# A minibinder on the SIS domain of a sugar-phosphate isomerase

The binder covered a patch of largely nonpolar helices, bordered by loops and charged side chains, on the SIS domain of the bifunctional phosphoglucose/phosphomannose isomerase from Caldicellulosiruptor bescii.

Target sequence: ISVNVKAEDIDKVVITGLGGSAIGGNLLRVFVLDKCKIPVIVNRDYVLPAYVDSKTLVIASSYSGNTEETLSAYQDAKAKGAKIIAITTGGKLKEFAEKDGFDVITIPSGLQPRAALGYSFIPLLMLFVKLGLIEPVDDQIEE

The starting binder, with 67 residues in three helices: QEEADERLFRTLMIIFRKSTKAQIREMLELLRQFLADDEKDDTEDDVQDRAAYRAIFREVDRQGLLN

All structures and binding effects described here were computed, and none was measured. Each trial made one replacement in the best design so far. Residues belong to the binder unless identified as the target's.

## The edge of helix 2 and the following loop

In trial 1, E26→L was predicted to lose to the starting design on binding. The glutamate had formed a salt bridge with target R29 and rested against target V30. Leucine kept only the V30 contact, and a new contact between L31 and target L27 apparently did not compensate.

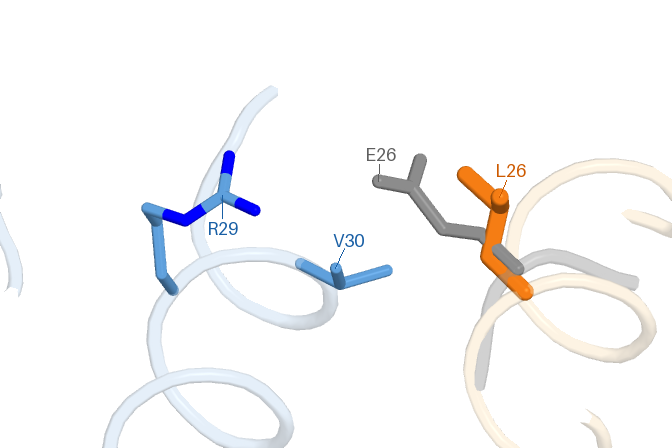
E26→L beside target R29 and V30, with the old side chain in gray, the new one in orange and target residues in blue. Only one of the repeated predictions is pictured each time, with dashes for its possible hydrogen bonds; the text goes by what most predictions agree on, which may be fewer bonds.

With K40→Y in trial 2, modelled binding moved neither up nor down. The loop lysine had only grazed target G19, whereas tyrosine lay against target P113. Aromatic rings often pair well with proline, but this pairing brought no evident benefit, and K40 stayed.

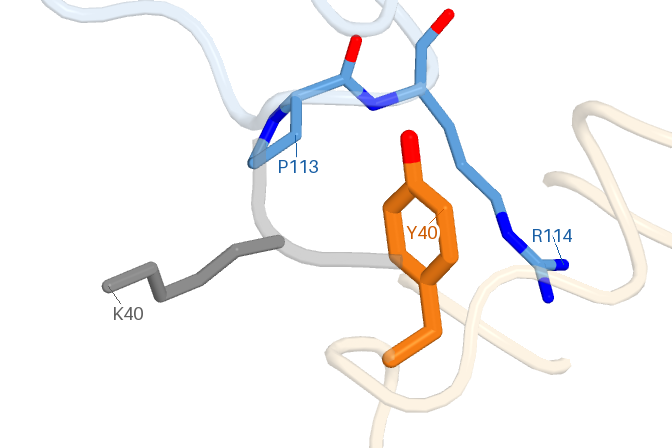
K40→Y near target P113 and R114, with the old binder laid onto the new pose.

## Along helix 1

After I15→V in trial 3, the binder was predicted to bind about as well as before. Isoleucine had reached target F31, F121, L125 and V137. Valine, one carbon smaller, kept the two phenylalanines, which may have been the contacts that mattered, while K18 also met target F31. I15 was retained.

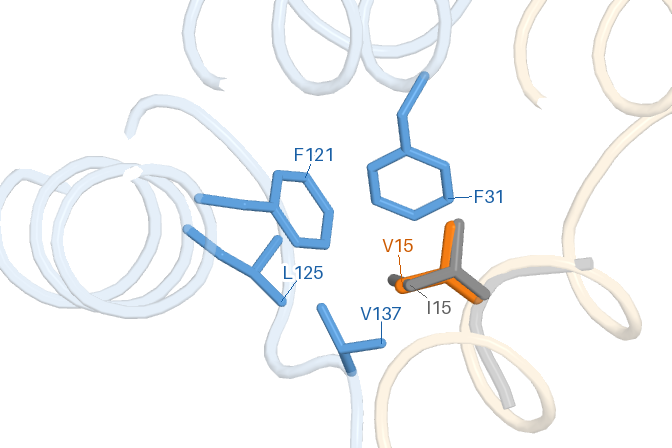
I15→V among target F31, F121, L125 and V137.

With I14→F in place, trial 4 gave far worse predicted binding. Isoleucine had fitted against target D138 and I141, but the ring met target V137 instead. The binder shifted, and R7 lost its contact with target I122. The site probably could not take the larger, rigid side chain without displacing the helix.

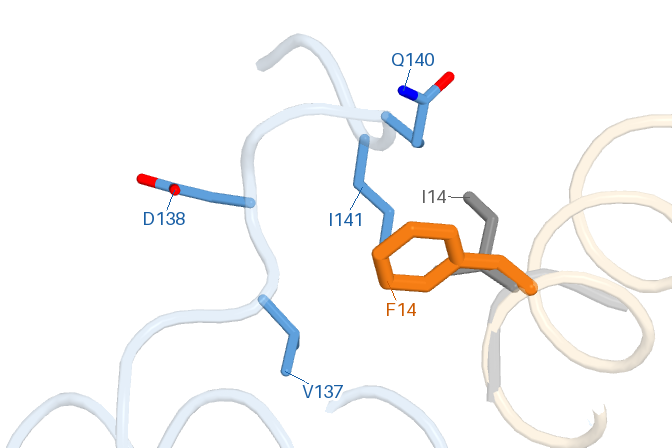
I14→F beside target V137, D138, Q140 and I141.

The computed effect of D5→Y in trial 5 was favorable, and the replacement was carried forward. Aspartate had formed a salt bridge with target R114, while tyrosine lay against both that arginine and target A115. L35 also gained a backbone hydrogen bond to the arginine, although the like charge of R50 now sat nearby. A broad ring seemed to serve this position better than a charge pair.

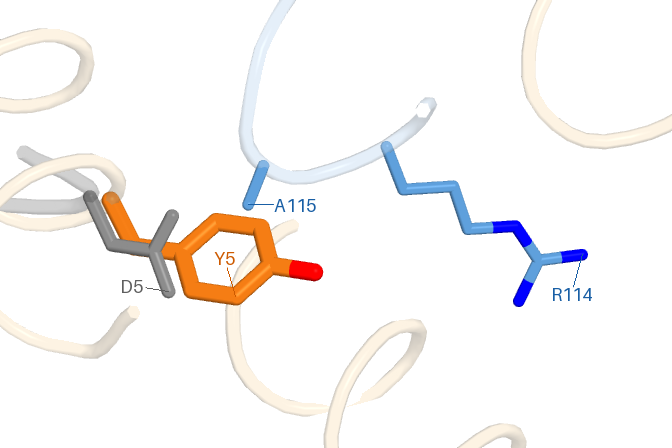
D5→Y beside target R114 and A115.

Trial 6 applied I15→V to the Y5 design, and binding was expected to be on par with the best design so far. Both side chains touched target F31 and F121, so the smaller one gave up little. I14 gained a contact with target V137, but the valine was not adopted.

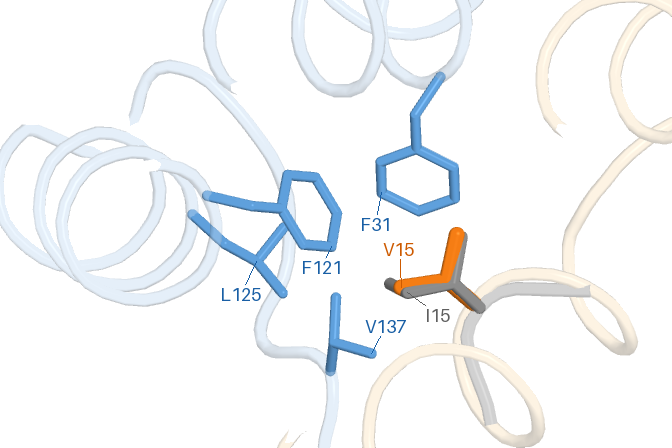
I15→V with target F31, F121, L125 and V137.

Q1→H, in trial 7, tied on predicted binding and was not kept. Glutamine had lain along target L111, Q112 and A115, whereas histidine merely brushed the latter two. Chain ends are often mobile, which could explain why these contacts counted for little.

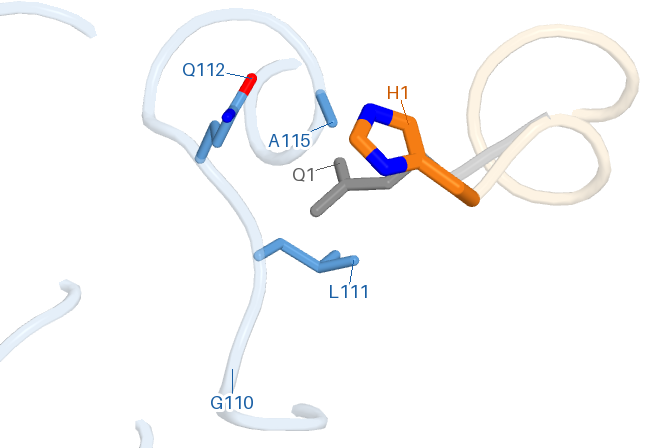
Q1→H near target G110, L111, Q112 and A115.

## Helix 3 opposite target R114

After D49→G in trial 8, modelled binding moved upward, and G49 joined Y5 in the best design so far. Aspartate had pressed against target R114 without forming a salt bridge, and glycine hardly reached it. Elsewhere, Q1 exchanged its contact with target A115 for a hydrogen bond to the backbone of target G110, and A4 met target L111. Removing a poorly paired carboxylate may have let the binder settle, outweighing glycine's usual cost in a helix.

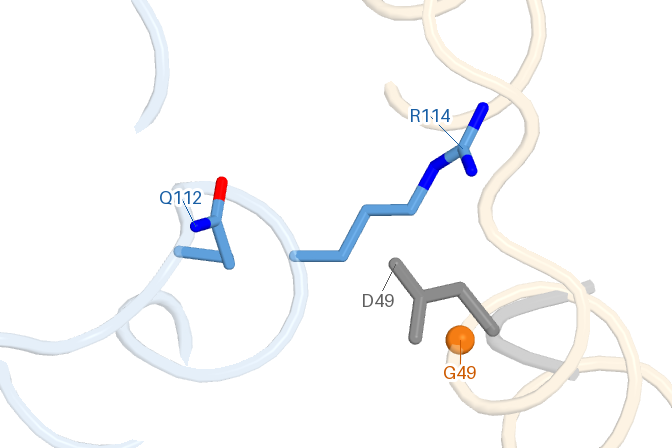
D49→G near target Q112 and R114.

As for D46→G in trial 9, the binder ended up with about the same predicted affinity, so D46 stayed. Its salt bridge to target R114 disappeared, as did the contacts of L35 with that arginine. D41 formed a bridge in its place, suggesting that nearby acids could substitute for one another.

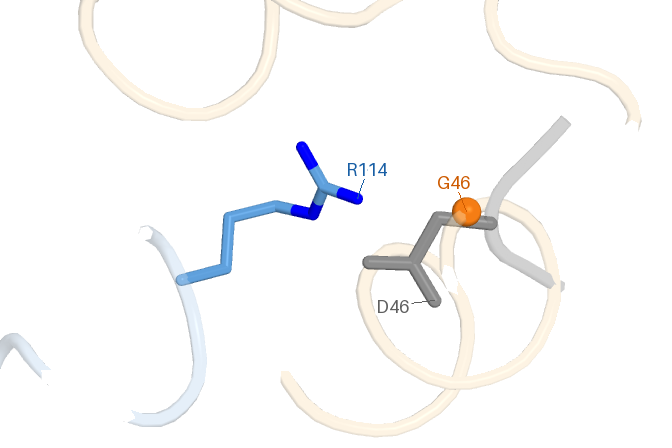
D46→G beside target R114.

## The target-facing sides of helices 1 and 2

With I15→V added to the Y5 + G49 design in trial 10, the modelled binder held the target much as before. Valine again preserved the contacts with target F31 and F121, and L12 gained one with the latter. Either branched side chain seemed sufficient, and isoleucine remained.

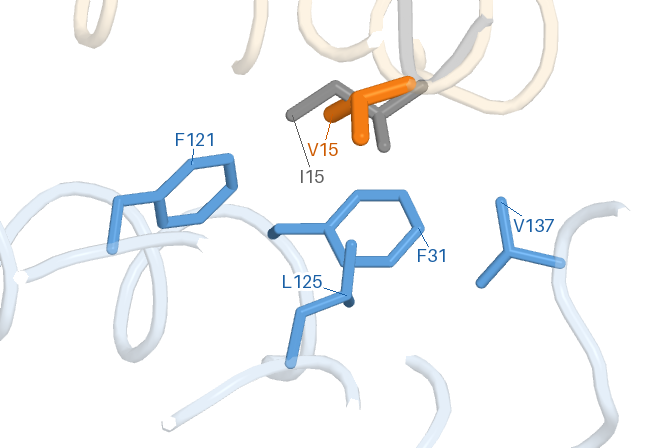
I15→V shown with target F31, F121, L125 and V137.

The computed effect of Q33→S in trial 11 was neutral, and it was not carried forward. Glutamine had no consistent partner, and serine only skimmed target I23, so there was probably little to lose or gain.

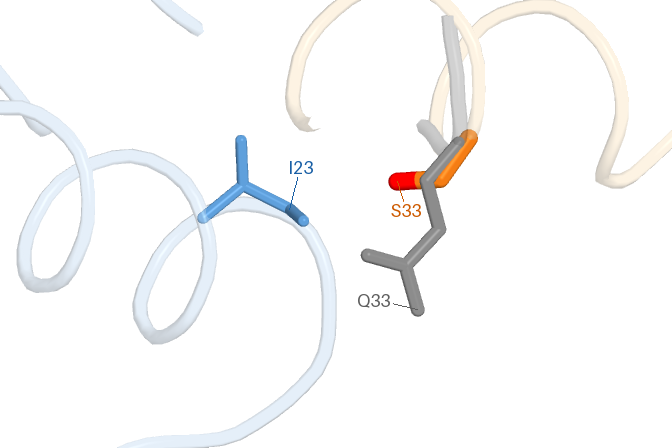
Q33→S near target I23.

For the L8→R variant of trial 12, binding was expected to be weaker. Leucine had nestled against target L117 and G118, where the absence of a glycine side chain allows a close approach. Arginine kept only target L117, and the binder shifted. A4 lost target L111 and A115, and R7 lost target I122, although I15 and L31 gained contacts. A long, charged side chain probably suited this snug, nonpolar site poorly.

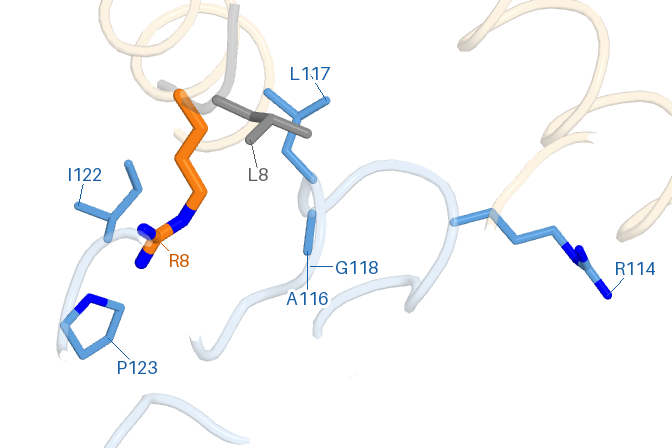
L8→R among target R114, A116, L117, G118, I122 and P123.

## Helix 2 and the loop leading to helix 3

In trial 13, D38→R was predicted to tie with the best design so far. The loop aspartate had touched target R114 and formed a salt bridge with it, while arginine lay against target P113 and R114. Tolerance of a reversed charge suggested that this bridge was dispensable. D38 was retained.

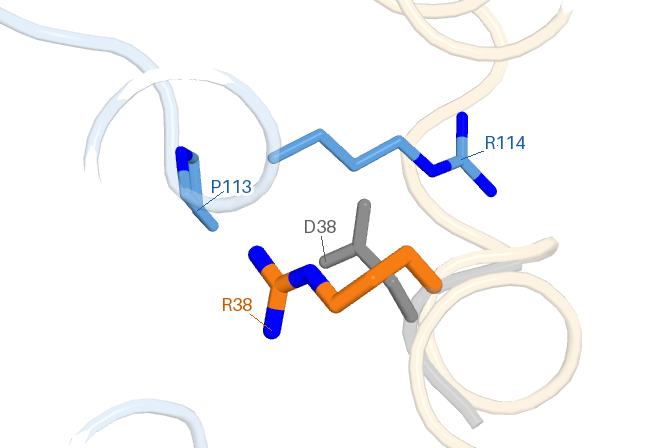
D38→R beside target P113 and R114.

Modelled binding held level after E26→M in trial 14, and E26 stayed. Like leucine earlier, methionine kept the contact with target V30 and gave up the bridge to target R29. Loss of that bridge alone therefore seemed insufficient to explain leucine's result. Flexible, unbranched methionine may have fitted this edge better, though the surrounding design had also changed.

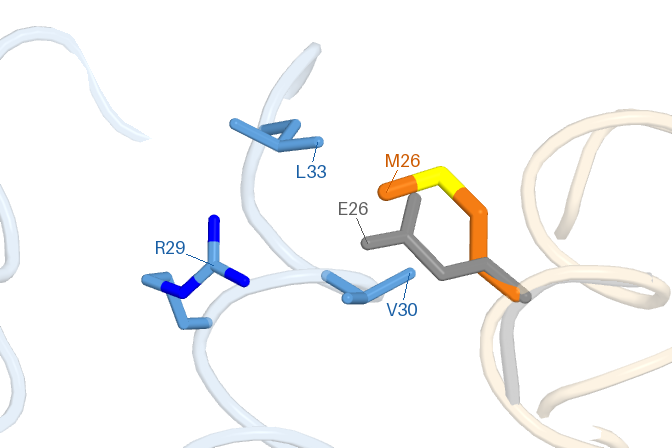
E26→M near target R29, V30 and L33.

D38→W, in trial 15, left predicted binding about where it was and was not adopted. Tryptophan gave up the aspartate's hold on target R114 and rested on target P113. L8 lost target L117, and L35 lost its hydrogen bond to target R114. Contact between the indole and the proline may have offset these losses.

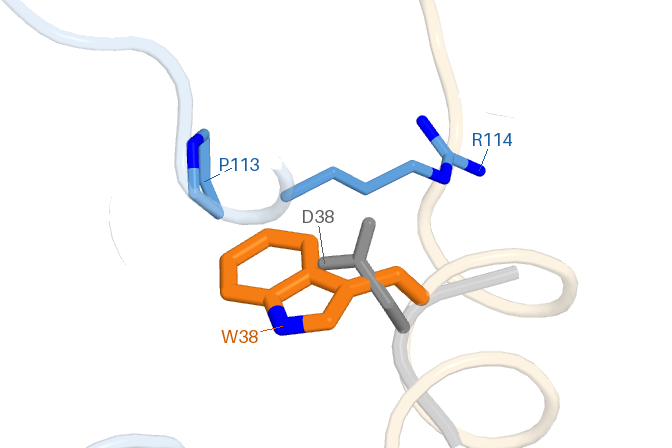
D38→W beside target P113 and R114.

With D37→P in place in trial 16, the binder was predicted to bind better, and P37 was carried forward. Aspartate had made no lasting contact, whereas proline sat against target R114. Q1, L31 and F34 gained contacts with target A115, L27 and G19 respectively, while A4 left target A115 and Y53 left target R114. Besides adding a contact, proline restricts the backbone and may have steadied the loop in a suitable shape.

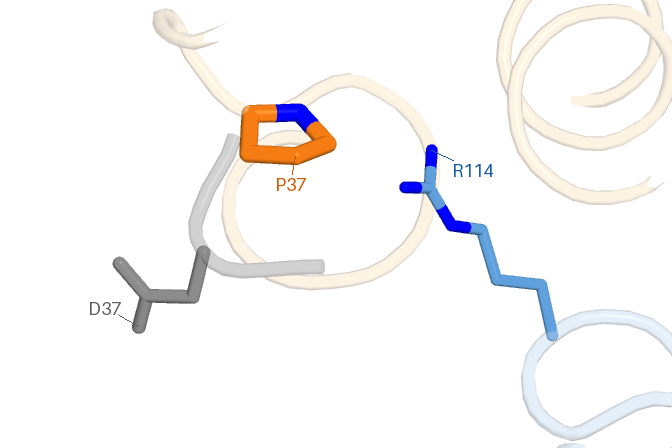
D37→P near target R114, with the old binder laid onto the new pose.

The computed effect of L35→D in trial 17 was strongly unfavorable. Leucine had covered target R114 and L117 and made a backbone hydrogen bond to the arginine. Aspartate traded all this for a salt bridge with the same arginine. Despite gains at A4, D45 and Y53, contacts from L8, L31 and F34 to target L117, L27 and G19 respectively were lost. The leucine probably supported a nonpolar cluster that a charge pair could not replace.

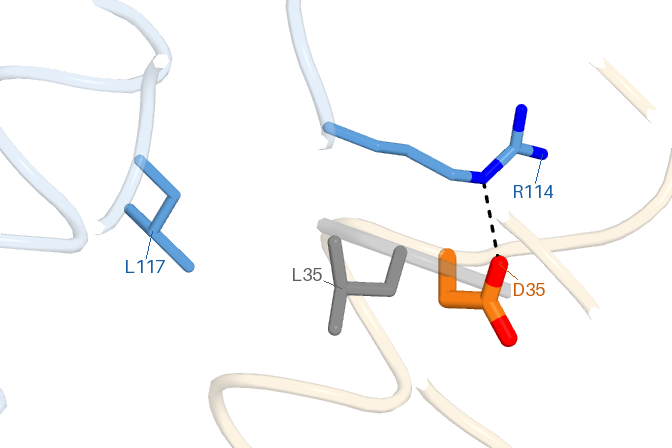
L35→D beside target R114 and L117.

## Charged side chains on helices 3 and 1

Trial 18 applied D46→G to the P37 design, and expected binding was on par with the best design so far. Once again, D41 took over the salt bridge to target R114. F34 gained a backbone hydrogen bond to that arginine, while P37 lost touch with it and R50 no longer sat close. These changes seemed to balance, and D46 remained.

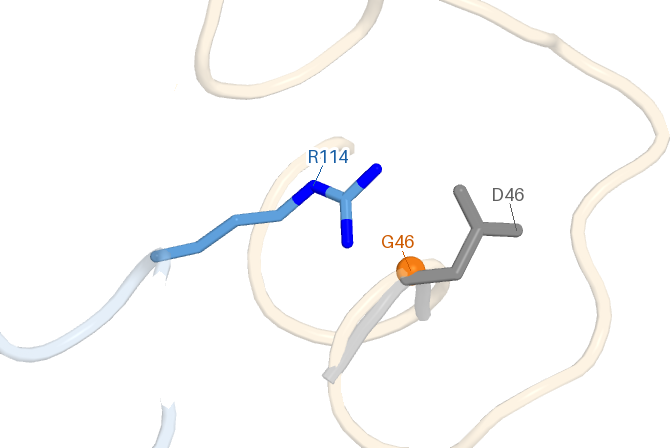
D46→G with target R114.

In trial 19, K18→A lost heavily on predicted binding. Alanine kept the contact with target F31 and the backbone hydrogen bond to target K35, but could not reach target V137. Y5 lost a hydrogen bond to the backbone of target A115, and L30 and L31 lost target I23 and L27 respectively, though A4 and Y53 gained contacts. Lysine's long hydrocarbon stem may have anchored this end of helix 1, but the trial did not separate length from charge.

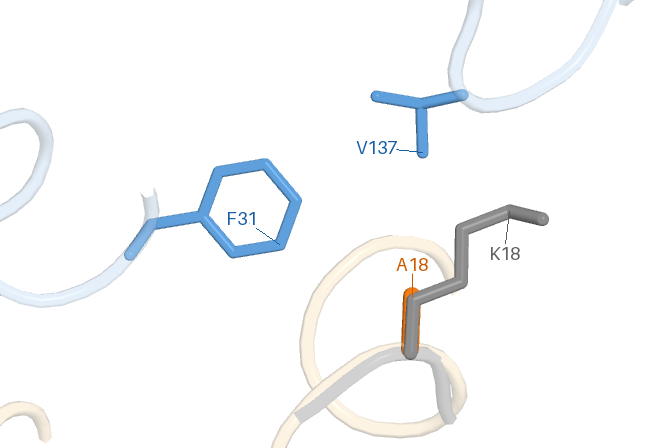
K18→A beside target F31 and V137.

## The interface as a whole

The best design overall carried D5→Y + D49→G + D37→P. It was predicted to bind far better than the start, with a confidently modelled interface.

Its sequence: QEEAYERLFRTLMIIFRKSTKAQIREMLELLRQFLAPDEKDDTEDDVQGRAAYRAIFREVDRQGLLN

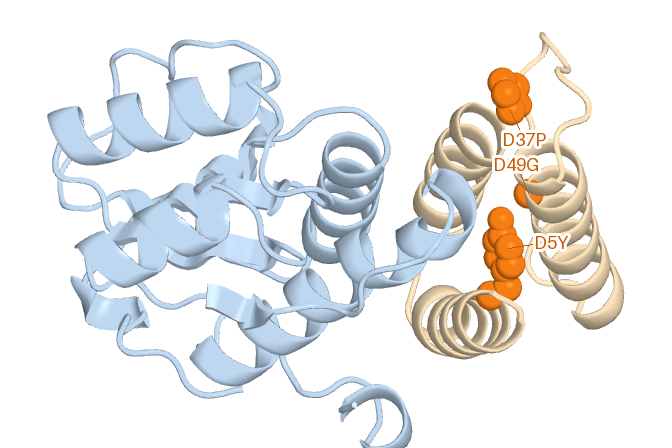
The whole final complex, with the target in pale blue, the binder in pale orange and side chains that differ from the start as orange spheres.

The predictions favored aliphatic side chains of fitting size across the nonpolar surface: L8 on target L117 and G118, I14 on target D138 and I141, and L35 on target R114 and L117. Isoleucine or valine served at position 15 against target F31 and F121, while the long K18 spanned target F31 and V137. Q23, M27, L30 and F34 also lined the interface but were not varied.

Around target R114, the predictions favored shape over additional acids, with tyrosine at 5, proline at 37 and glycine at 49. Positions 1, 33, 38, 40 and 46 tolerated the replacements tried, and position 26 accepted glutamate or methionine. The changes to avoid, by the same predictions, were a charged residue in place of L8 or L35, an aromatic ring at 14, a short side chain at 18 and leucine at 26.